# Fitting a minibinder to a bacterial Fic protein

A lone histidine sits at the end of a loop on our target, a bacterial Fic family protein. Just beyond it runs a helical stretch rich in positive charge, and a strand and a loop with two prolines complete the site.

The target sequence: MEHTDPDTDPVQKLLYVFREKPEQGIADPMKALGLSHKPTFRRNYLNPALSQGYLERTIPDKPNSPAQKYRLTGKGRQLIH

The starting minibinder, 79 residues long: SPKFKIFIDEVDSKKKSIVFIIKKDDDYFEFELKNGEVIPLEVQERIKEAKKVLKEFVKKYPDEFEKIIEKQEEILKNQ

Co-folded model of the target and the binder:
């Protein structure tokens, strides 16, 4: 697997935010990344991380619940080691 | 029959973007309205279901959906 520079890769930047705090909604990661526009965060950061299996939902049966949080998967932890 | 709600979650006047949510029973579906287009803010595997929910809502409650469109028109007018 090709190595990706974390300073330019939105997915890797997001995974490092989740390494610091194991379960988070979207507000704190958006703030940590300096983002204020939810569609930008979802399309460029969150959804790619979910689709690639690096993050997972803690409440998978209610994907957009207001109580939803996300956490690193084993695959995600391996990517940022 | 399903219980529906719709509400605006985010308005970004600079990007001319509205995020709205349709709640169908206990599930929430997020959409962005921008440039006259409504696009789901969902992961790939949920996009087909989100589009179906949107079509169902618009068919049942067109006046409620029109309120979202009117909000975008306000944003475009004020820019």
């Amino acid at each position: 697997m090709e190595h990706t520079d974390p300073d330019t890769d939105p997915v890797q930047k997001l995974l490092y935010v989740f390494r610091e705090k194991p379960e988070q909604g979207i507000a704190d990661p958006m703030k940590a990344l300096g983002l204020s526009h939810k569609p930008t965060f979802r399309r460029n950061y969150l959804n790619p991380a979910l689709s690639q299996g690096y993050l997972e939902r803690t409440i998978p049966d209610k994907p957009n619940s207001p109580a939803q949080k996300y956490r690193l998967t084993g695959k995600g932890r391996q990517l940022i080691h | 029959s399903p219980k529906f709600k719709i509400f605006i979650d985010e308005v970004d006047s600079k990007k001319k973007s509205i995020v709205f949510i349709i709640k169908k029973d206990d599930d929430y579906f997020e959409f962005e309205l921008k440039n006259g287009e409504v696009i789901p803010l969902e992961v790939q595997e949920r996009i087909k279901e989100a589009k179906k929910v949107l079509k169902e809502f618009v068919k049942k409650y067109p006046d409620e959906f029109e309120k979202i469109i009117e909000k975008q028109e306000e944003i475009l007018k004020n820019q």

The binder's strands present acidic side chains to target H37, K38, R42 and R43. Binder V19 and L41 rest against target P39, while binder Y28 and R46 meet the target loop from P63 to P66.

Each design mutates the best binder so far, called the parent, and its mutations carry forward only if it improves on that parent. Every structure, contact, gain and loss here is a computational estimate, with nothing measured.

## 1. E10D, D27Y, Y28N and V43D

Do these mutations enhance binding? No, predicted binding is diminished. In the parent, E10 hydrogen-bonds to the backbone of target K38, Y28 lies against target N64 and P66, and V43 meets target N47 and L50. Shortening the first two may cost reach and packing, but the design has no reliable pose to confirm it.

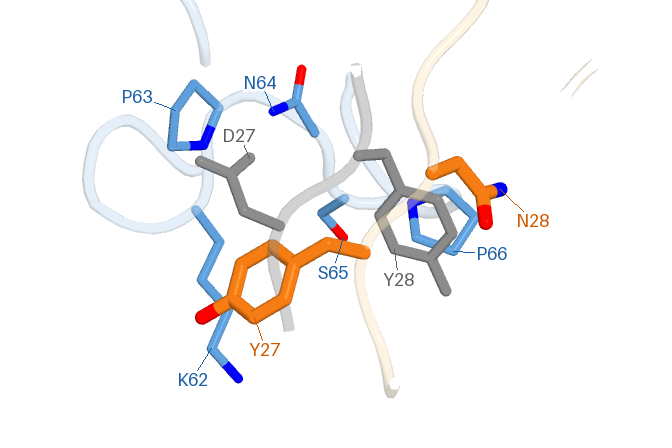
Binder Y28N and D27Y beside target P63, N64 and P66, with old side chains in gray, new ones in orange and target residues in blue. These views use one predicted model apiece and draw its polar contacts as dashes; the text counts only contacts that most of the models share.

## 2. K15L, D26G, E32I and L41I

Is this set harmful or helpful to the complex? Harmful, by prediction. Isoleucine cannot keep the salt bridge from binder E32 to target R43. That is a plausible cost, although the new contacts are uncertain and the side chains packing against target H37 and P39 change too.

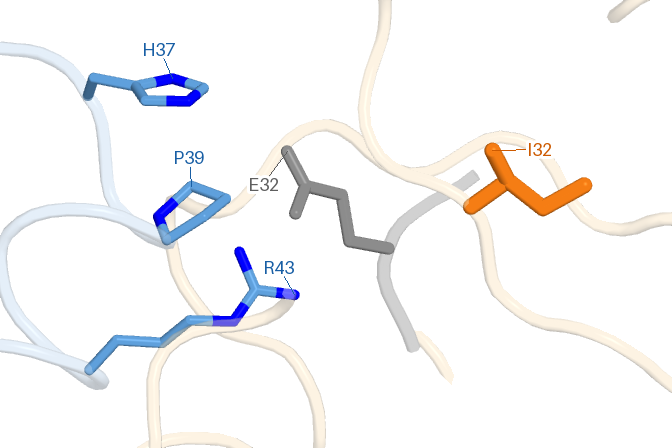
Binder E32I, laid onto the parent's pose near target H37, P39 and R43.

## 3. K15Y and Y28I

Is the binder worse than its parent after this pair? Yes, it is predicted to bind worse. Binder K15 originally leans on target H37, and binder Y28 on target P66. Aromatic rings often sit well against proline, but without a dependable pose the decline remains unexplained.

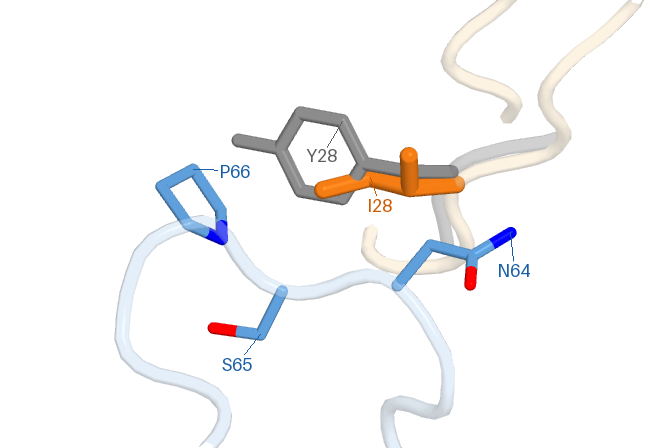
Binder Y28I, overlaid on the parent's pose beside target N64, S65 and P66.

## 4. D9L, D27F, Y28P and L41P

What is the expected effect of these four mutations? They are expected to diminish binding. Binder D9 loses the charge that pairs with target K38, and prolines replace two packing residues. No clear pose emerges, though proline, lacking a backbone NH, may disrupt the binder's third strand at position 28.

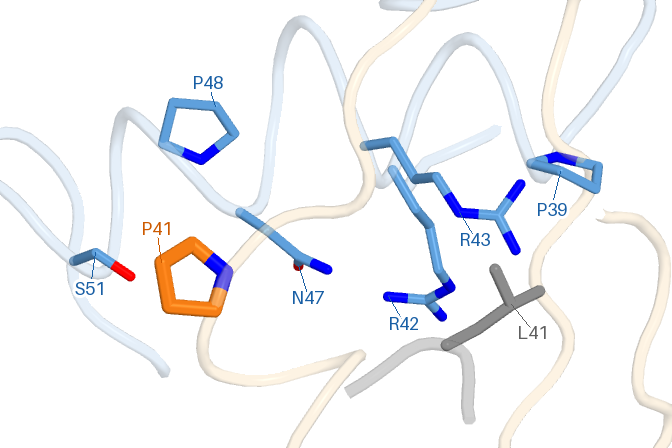
Binder L41P, placed on the parent's pose near target P39, R43 and N47.

## 5. D9N, E10Y, D12N and K15W

Should we expect these changes to improve the binder? No, expect a decline. The three acids being replaced all bond to target H37 or K38. The new arrangement is unresolved, but stripping negative charge from beside a lysine is a likely penalty.

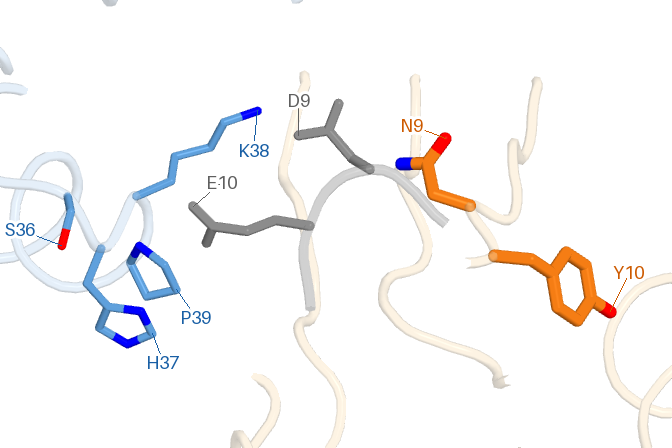
Binder E10Y and D9N on the parent's pose, with target H37 and K38.

## 6. D9Q, Y28T, L41Q and R46M

Is binding lower or higher after these mutations? Lower, as modelled. In the parent, D9 pairs with target K38, while the other three supply packing against target prolines. The loss could be spread across the interface, and there is no trustworthy pose to narrow it down.

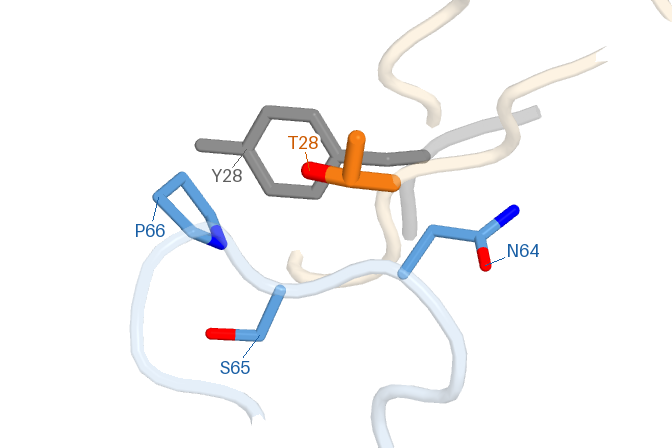
Binder Y28T, superimposed on the parent's pose beside target N64 and P66.

## 7. E10K, V19A, D27E and F29A

Is binding enhanced in this design? No, it is predicted to weaken. E10K puts a positive charge where the parent meets target K38, and V19A trims a side chain that covers target P39. Repulsion and poorer packing are both possible, though the binder's placement is uncertain.

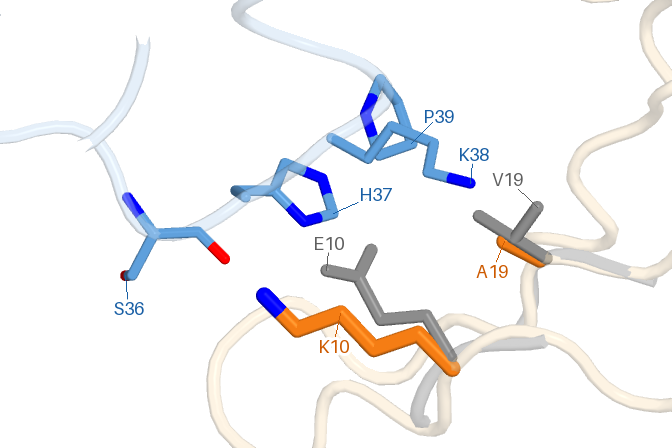
Binder E10K and V19A, laid onto the parent's pose by target K38 and P39.

## 8. D9N and R46N

Do two asparagines harm or help the complex? They harm it in the prediction. Binder N9 keeps roughly the shape of aspartate but cannot form its salt bridge with target K38. Binder N46 offers less length to lay against target P63. Either could matter, and the new contacts are unclear.

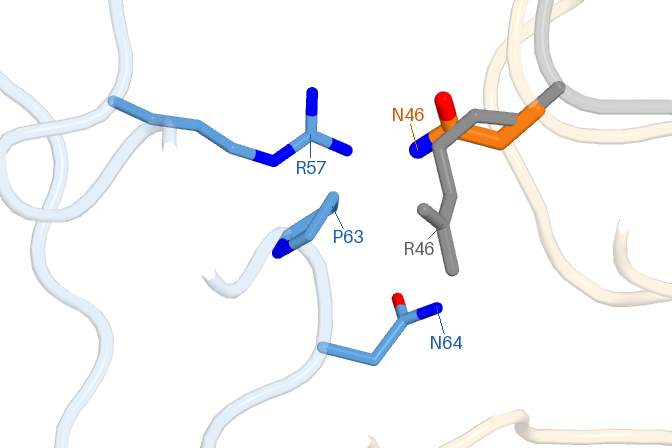
Binder R46N near target R57, P63 and N64.

## 9. L41F and V43K

Does this pair make a worse binder? Yes, computed binding is worse. The parent's L41 fits against target P39 and R43, and its V43 against target N47 and L50. With no firm pose, we can only infer that the ring is too bulky or that lysine suits this basic surface poorly.

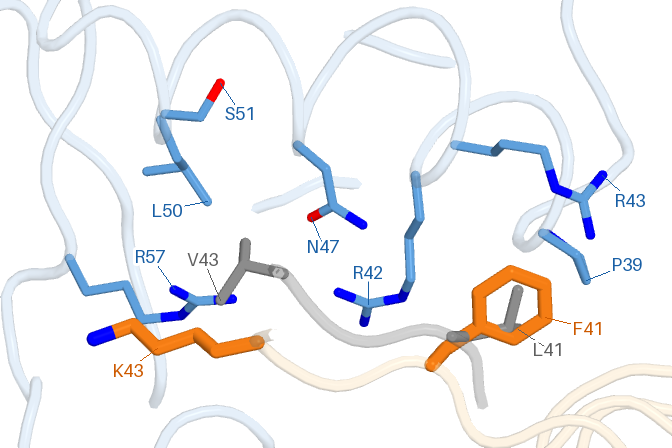
Binder L41F and V43K among target P39, R43, N47, L50 and R57.

## 10. E10R and R46K

What should these two mutations do to binding? They are expected to reduce it. R46K is a conservative swap beside target P63, whereas E10R reverses a charge beside target K38. The reversal is the likelier cause, though no reliable structure backs that up.

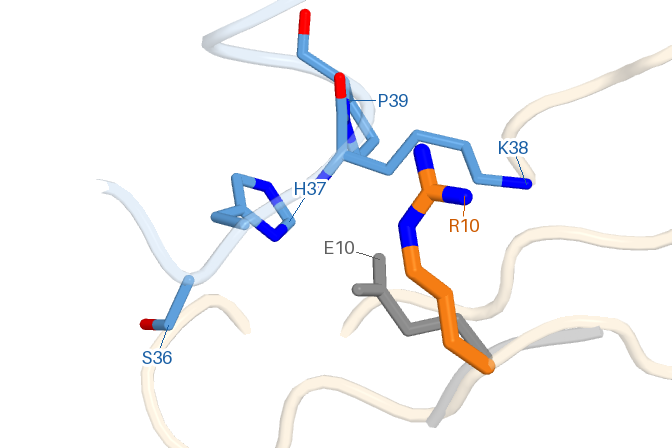
Binder E10R, overlaid on the parent's pose near target H37 and K38.

## 11. D9Y, F29L, I39D and V43H

If we introduce this set, should the binder improve? No, a decline is expected. Binder F29 and I39 only graze the target in the parent. Losing the salt bridge to target K38 or altering the packing at target N47 and L50 may matter more, but the resulting interface is unresolved.

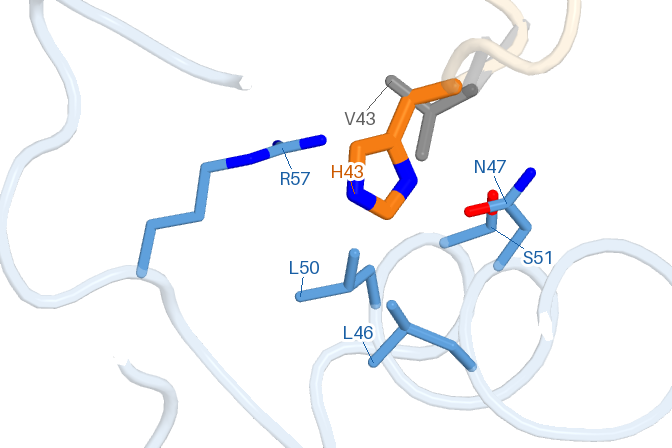
Binder V43H on the parent's pose, beside target N47, L50 and R57.

## 12. D9L, E10L, F29A and E30R

Does binding end up lower or higher here? Lower, by prediction. Both binder acids contacting target K38 become hydrophobic, and the acid paired with target R42 becomes positive. This probably spoils the charge match, and the design finds no convincing pose.

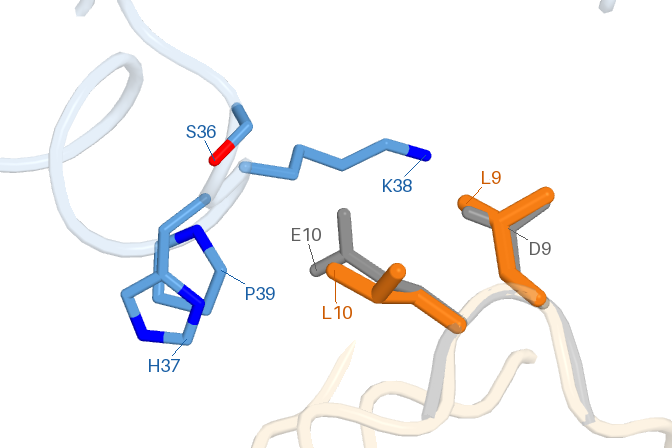
Binder E10L and D9L, placed on the parent's pose near target H37 and K38.

## 13. E10S and Q44N

Does this pair enhance binding? No, modelled binding is diminished. Binder Q44 has no lasting target contact, so suspicion falls on serine being too short to bond to the backbone of target K38. The pose is uncertain, and an effect on the binder's helix remains possible.

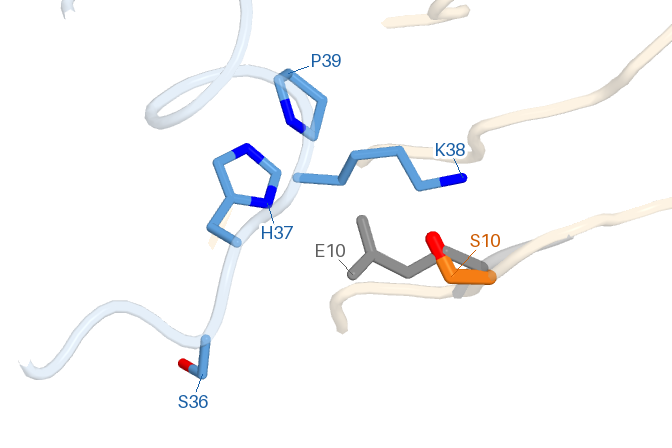
Binder E10S, superimposed on the parent's pose by target S36, H37 and K38.

## 14. D12E and E30R

Are these mutations harmful or helpful? They are predicted to be harmful, so the starting design remains the parent. D12E lengthens a hydrogen-bond partner of target H37, while E30R swaps the salt-bridge partner of target R42 for another arginine. Repulsion is a reasonable guess in the absence of a settled pose.

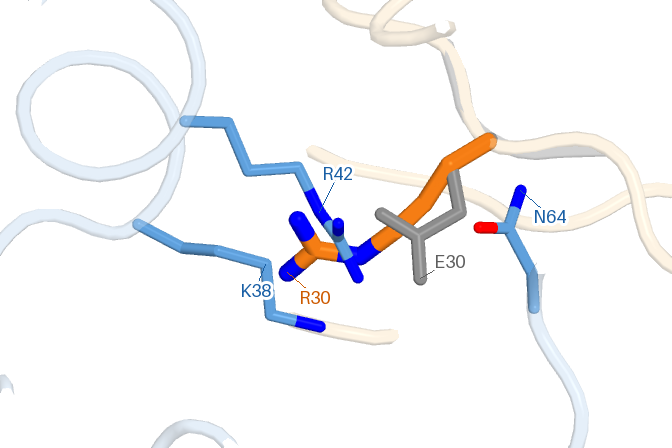
Binder E30R near target K38, R42 and N64.

## 15. K3E, I39V, V43D and R46L

Is this a worse binder than the parent? No, it is predicted to bind far better, and it becomes the new parent. Binder D43 gives up valine's packing against target L50, keeps contact with target N47 and gains a salt bridge to target R57. Binder L46 still rests on target P63, now with a wholly nonpolar side chain that should suit the proline ring. Position 39 continues to brush target R43, and position 3 has no steady contact before or after.

Elsewhere, binder E10 gains packing and a hydrogen bond with target H37, binder D27 settles against target N64, and binder L41 loses its packing against target R43. The new salt bridge is an attractive explanation, but V43D also appears in design 1, which declines, so the credit belongs to the combination.

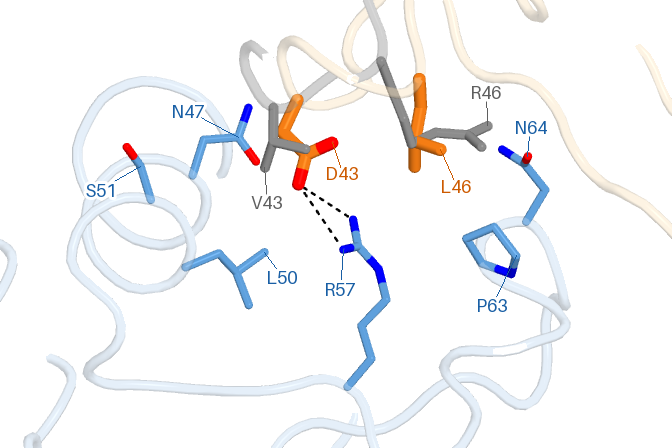
Binder V43D and R46L with target N47, L50, R57 and P63.

## 16. Y28E and F29Y

What effect should these neighboring mutations have? They are expected to enhance binding, and both carry forward. On the binder's third strand, E28 keeps the backbone-to-backbone hydrogen bond with target N64 and the packing against target P66. Binder Y29 lies against N64 just as phenylalanine does in the parent.

Two other hydrogen bonds to target N64 disappear, one from the backbone of binder position 28 and one from binder E42, so the contacts do not explain the gain. Extra negative charge near a basic site may help. Position 28 evidently can do without a ring, despite the earlier declines in designs that replace it.

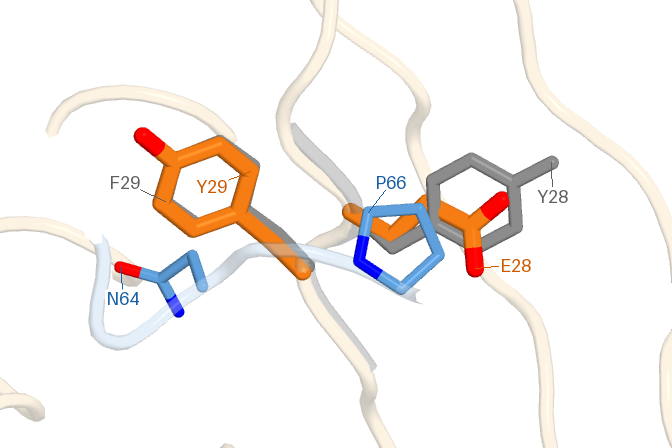
Binder Y28E and F29Y beside target N64 and P66.

## 17. E10D, L41Q, E42D and D43A

Should we expect improvement from these four? No, expect a steep decline. The shorter binder D10 loses the hydrogen bonds to target H37 and the K38 backbone, and merely skims target S36. Binder A43 loses the salt bridge to target R57.

Binder Q41 stays against target P39 but trades contacts with target R42 and N47 for a hydrogen bond to R43, and binder D42 gains one to target N64. These new bonds apparently cannot repay the losses.

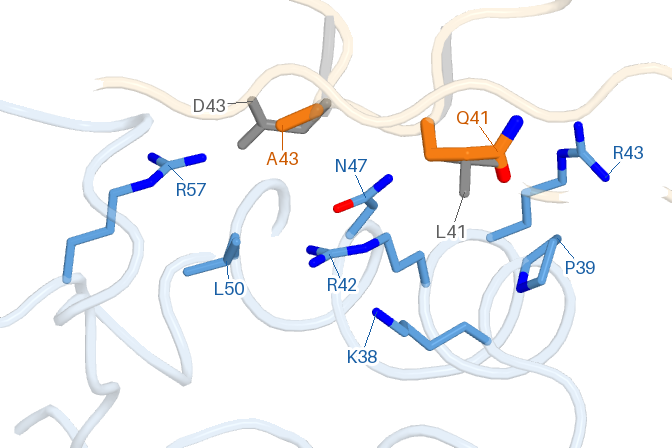
Binder L41Q and D43A among target P39, R43, N47 and R57.

## 18. E10M, E30M, E32I and L41I

Is binding lower or higher with these substitutions? Far lower, as computed. In the parent, the three glutamates supply hydrogen bonds or salt bridges to target H37, K38, R42 and R43. No credible pose remains, probably because nonpolar side chains cannot take over that work.

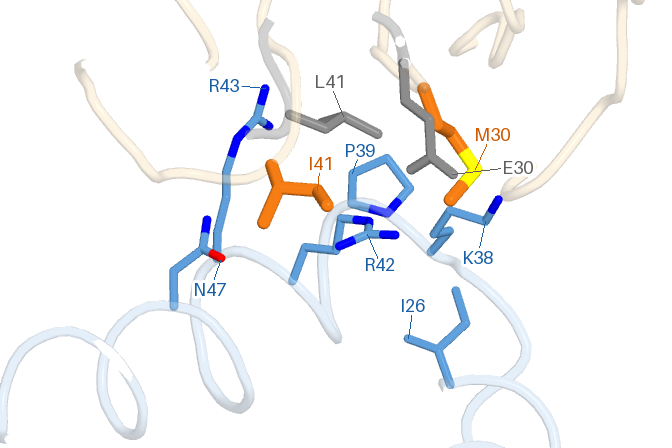
Binder L41I and E30M, laid onto the parent's pose near target K38, P39, R42 and R43.

## 19. K15G and D43G

Do two glycines enhance binding? No, predicted binding falls. Binder G15 loses contact with target H37, while binder G43 only grazes target N47 and has no salt bridge to target R57. Either loss could contribute, as could greater flexibility in the two loops.

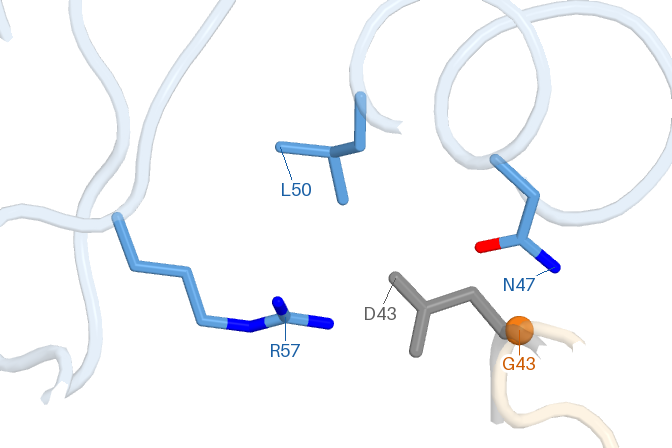
Binder D43G near target N47, L50 and R57.

## What this target wants from a binder

The best binder is design 16, which carries K3E, Y28E, F29Y, I39V, V43D and R46L. It is predicted to bind far better than the start, and its interface is modelled with confidence.

Its sequence: SPEFKIFIDEVDSKKKSIVFIIKKDDDEYEFELKNGEVVPLEDQELIKEAKKVLKEFVKKYPDEFEKIIEKQEEILKNQ

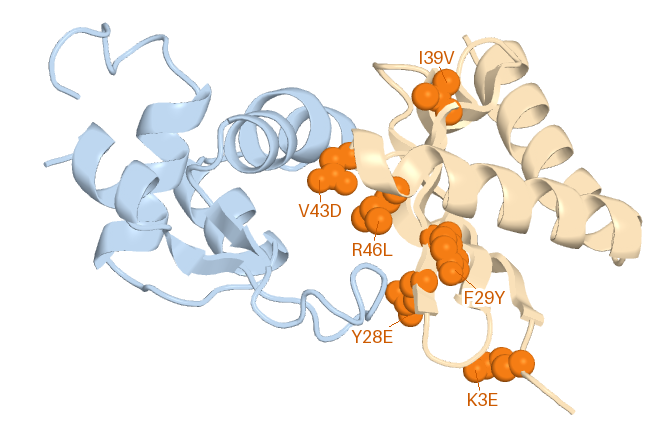
The final complex, with the target in pale blue, the binder in pale orange and side chains that differ from the start as orange spheres.

The predictions favor acids placed to meet the target's basic residues. Binder D9 and E30 pair with target K38, E30 also with target R42, E32 with target R43, and both D43 and E45 with target R57. At binder position 10, glutamate appears to have the reach needed for target H37 and the K38 backbone. Every design that replaces it fares worse, though always alongside other mutations.

Between these charges, the favored design has aliphatic side chains against prolines: binder V19 and L41 on target P39, and binder L46 on target P63. Binder K15 packs against target H37. Binder positions 27 to 29 lie along target N64, with E28 supplying a backbone hydrogen bond and also contacting target P66.

The predictions argue against neutralizing or reversing the interface acids, cutting contact residues down to alanine or glycine, and adding prolines at the interface. Since no mutation is tested alone, the broad preference for an acidic face with well-placed packing is firmer than the case for any single substitution.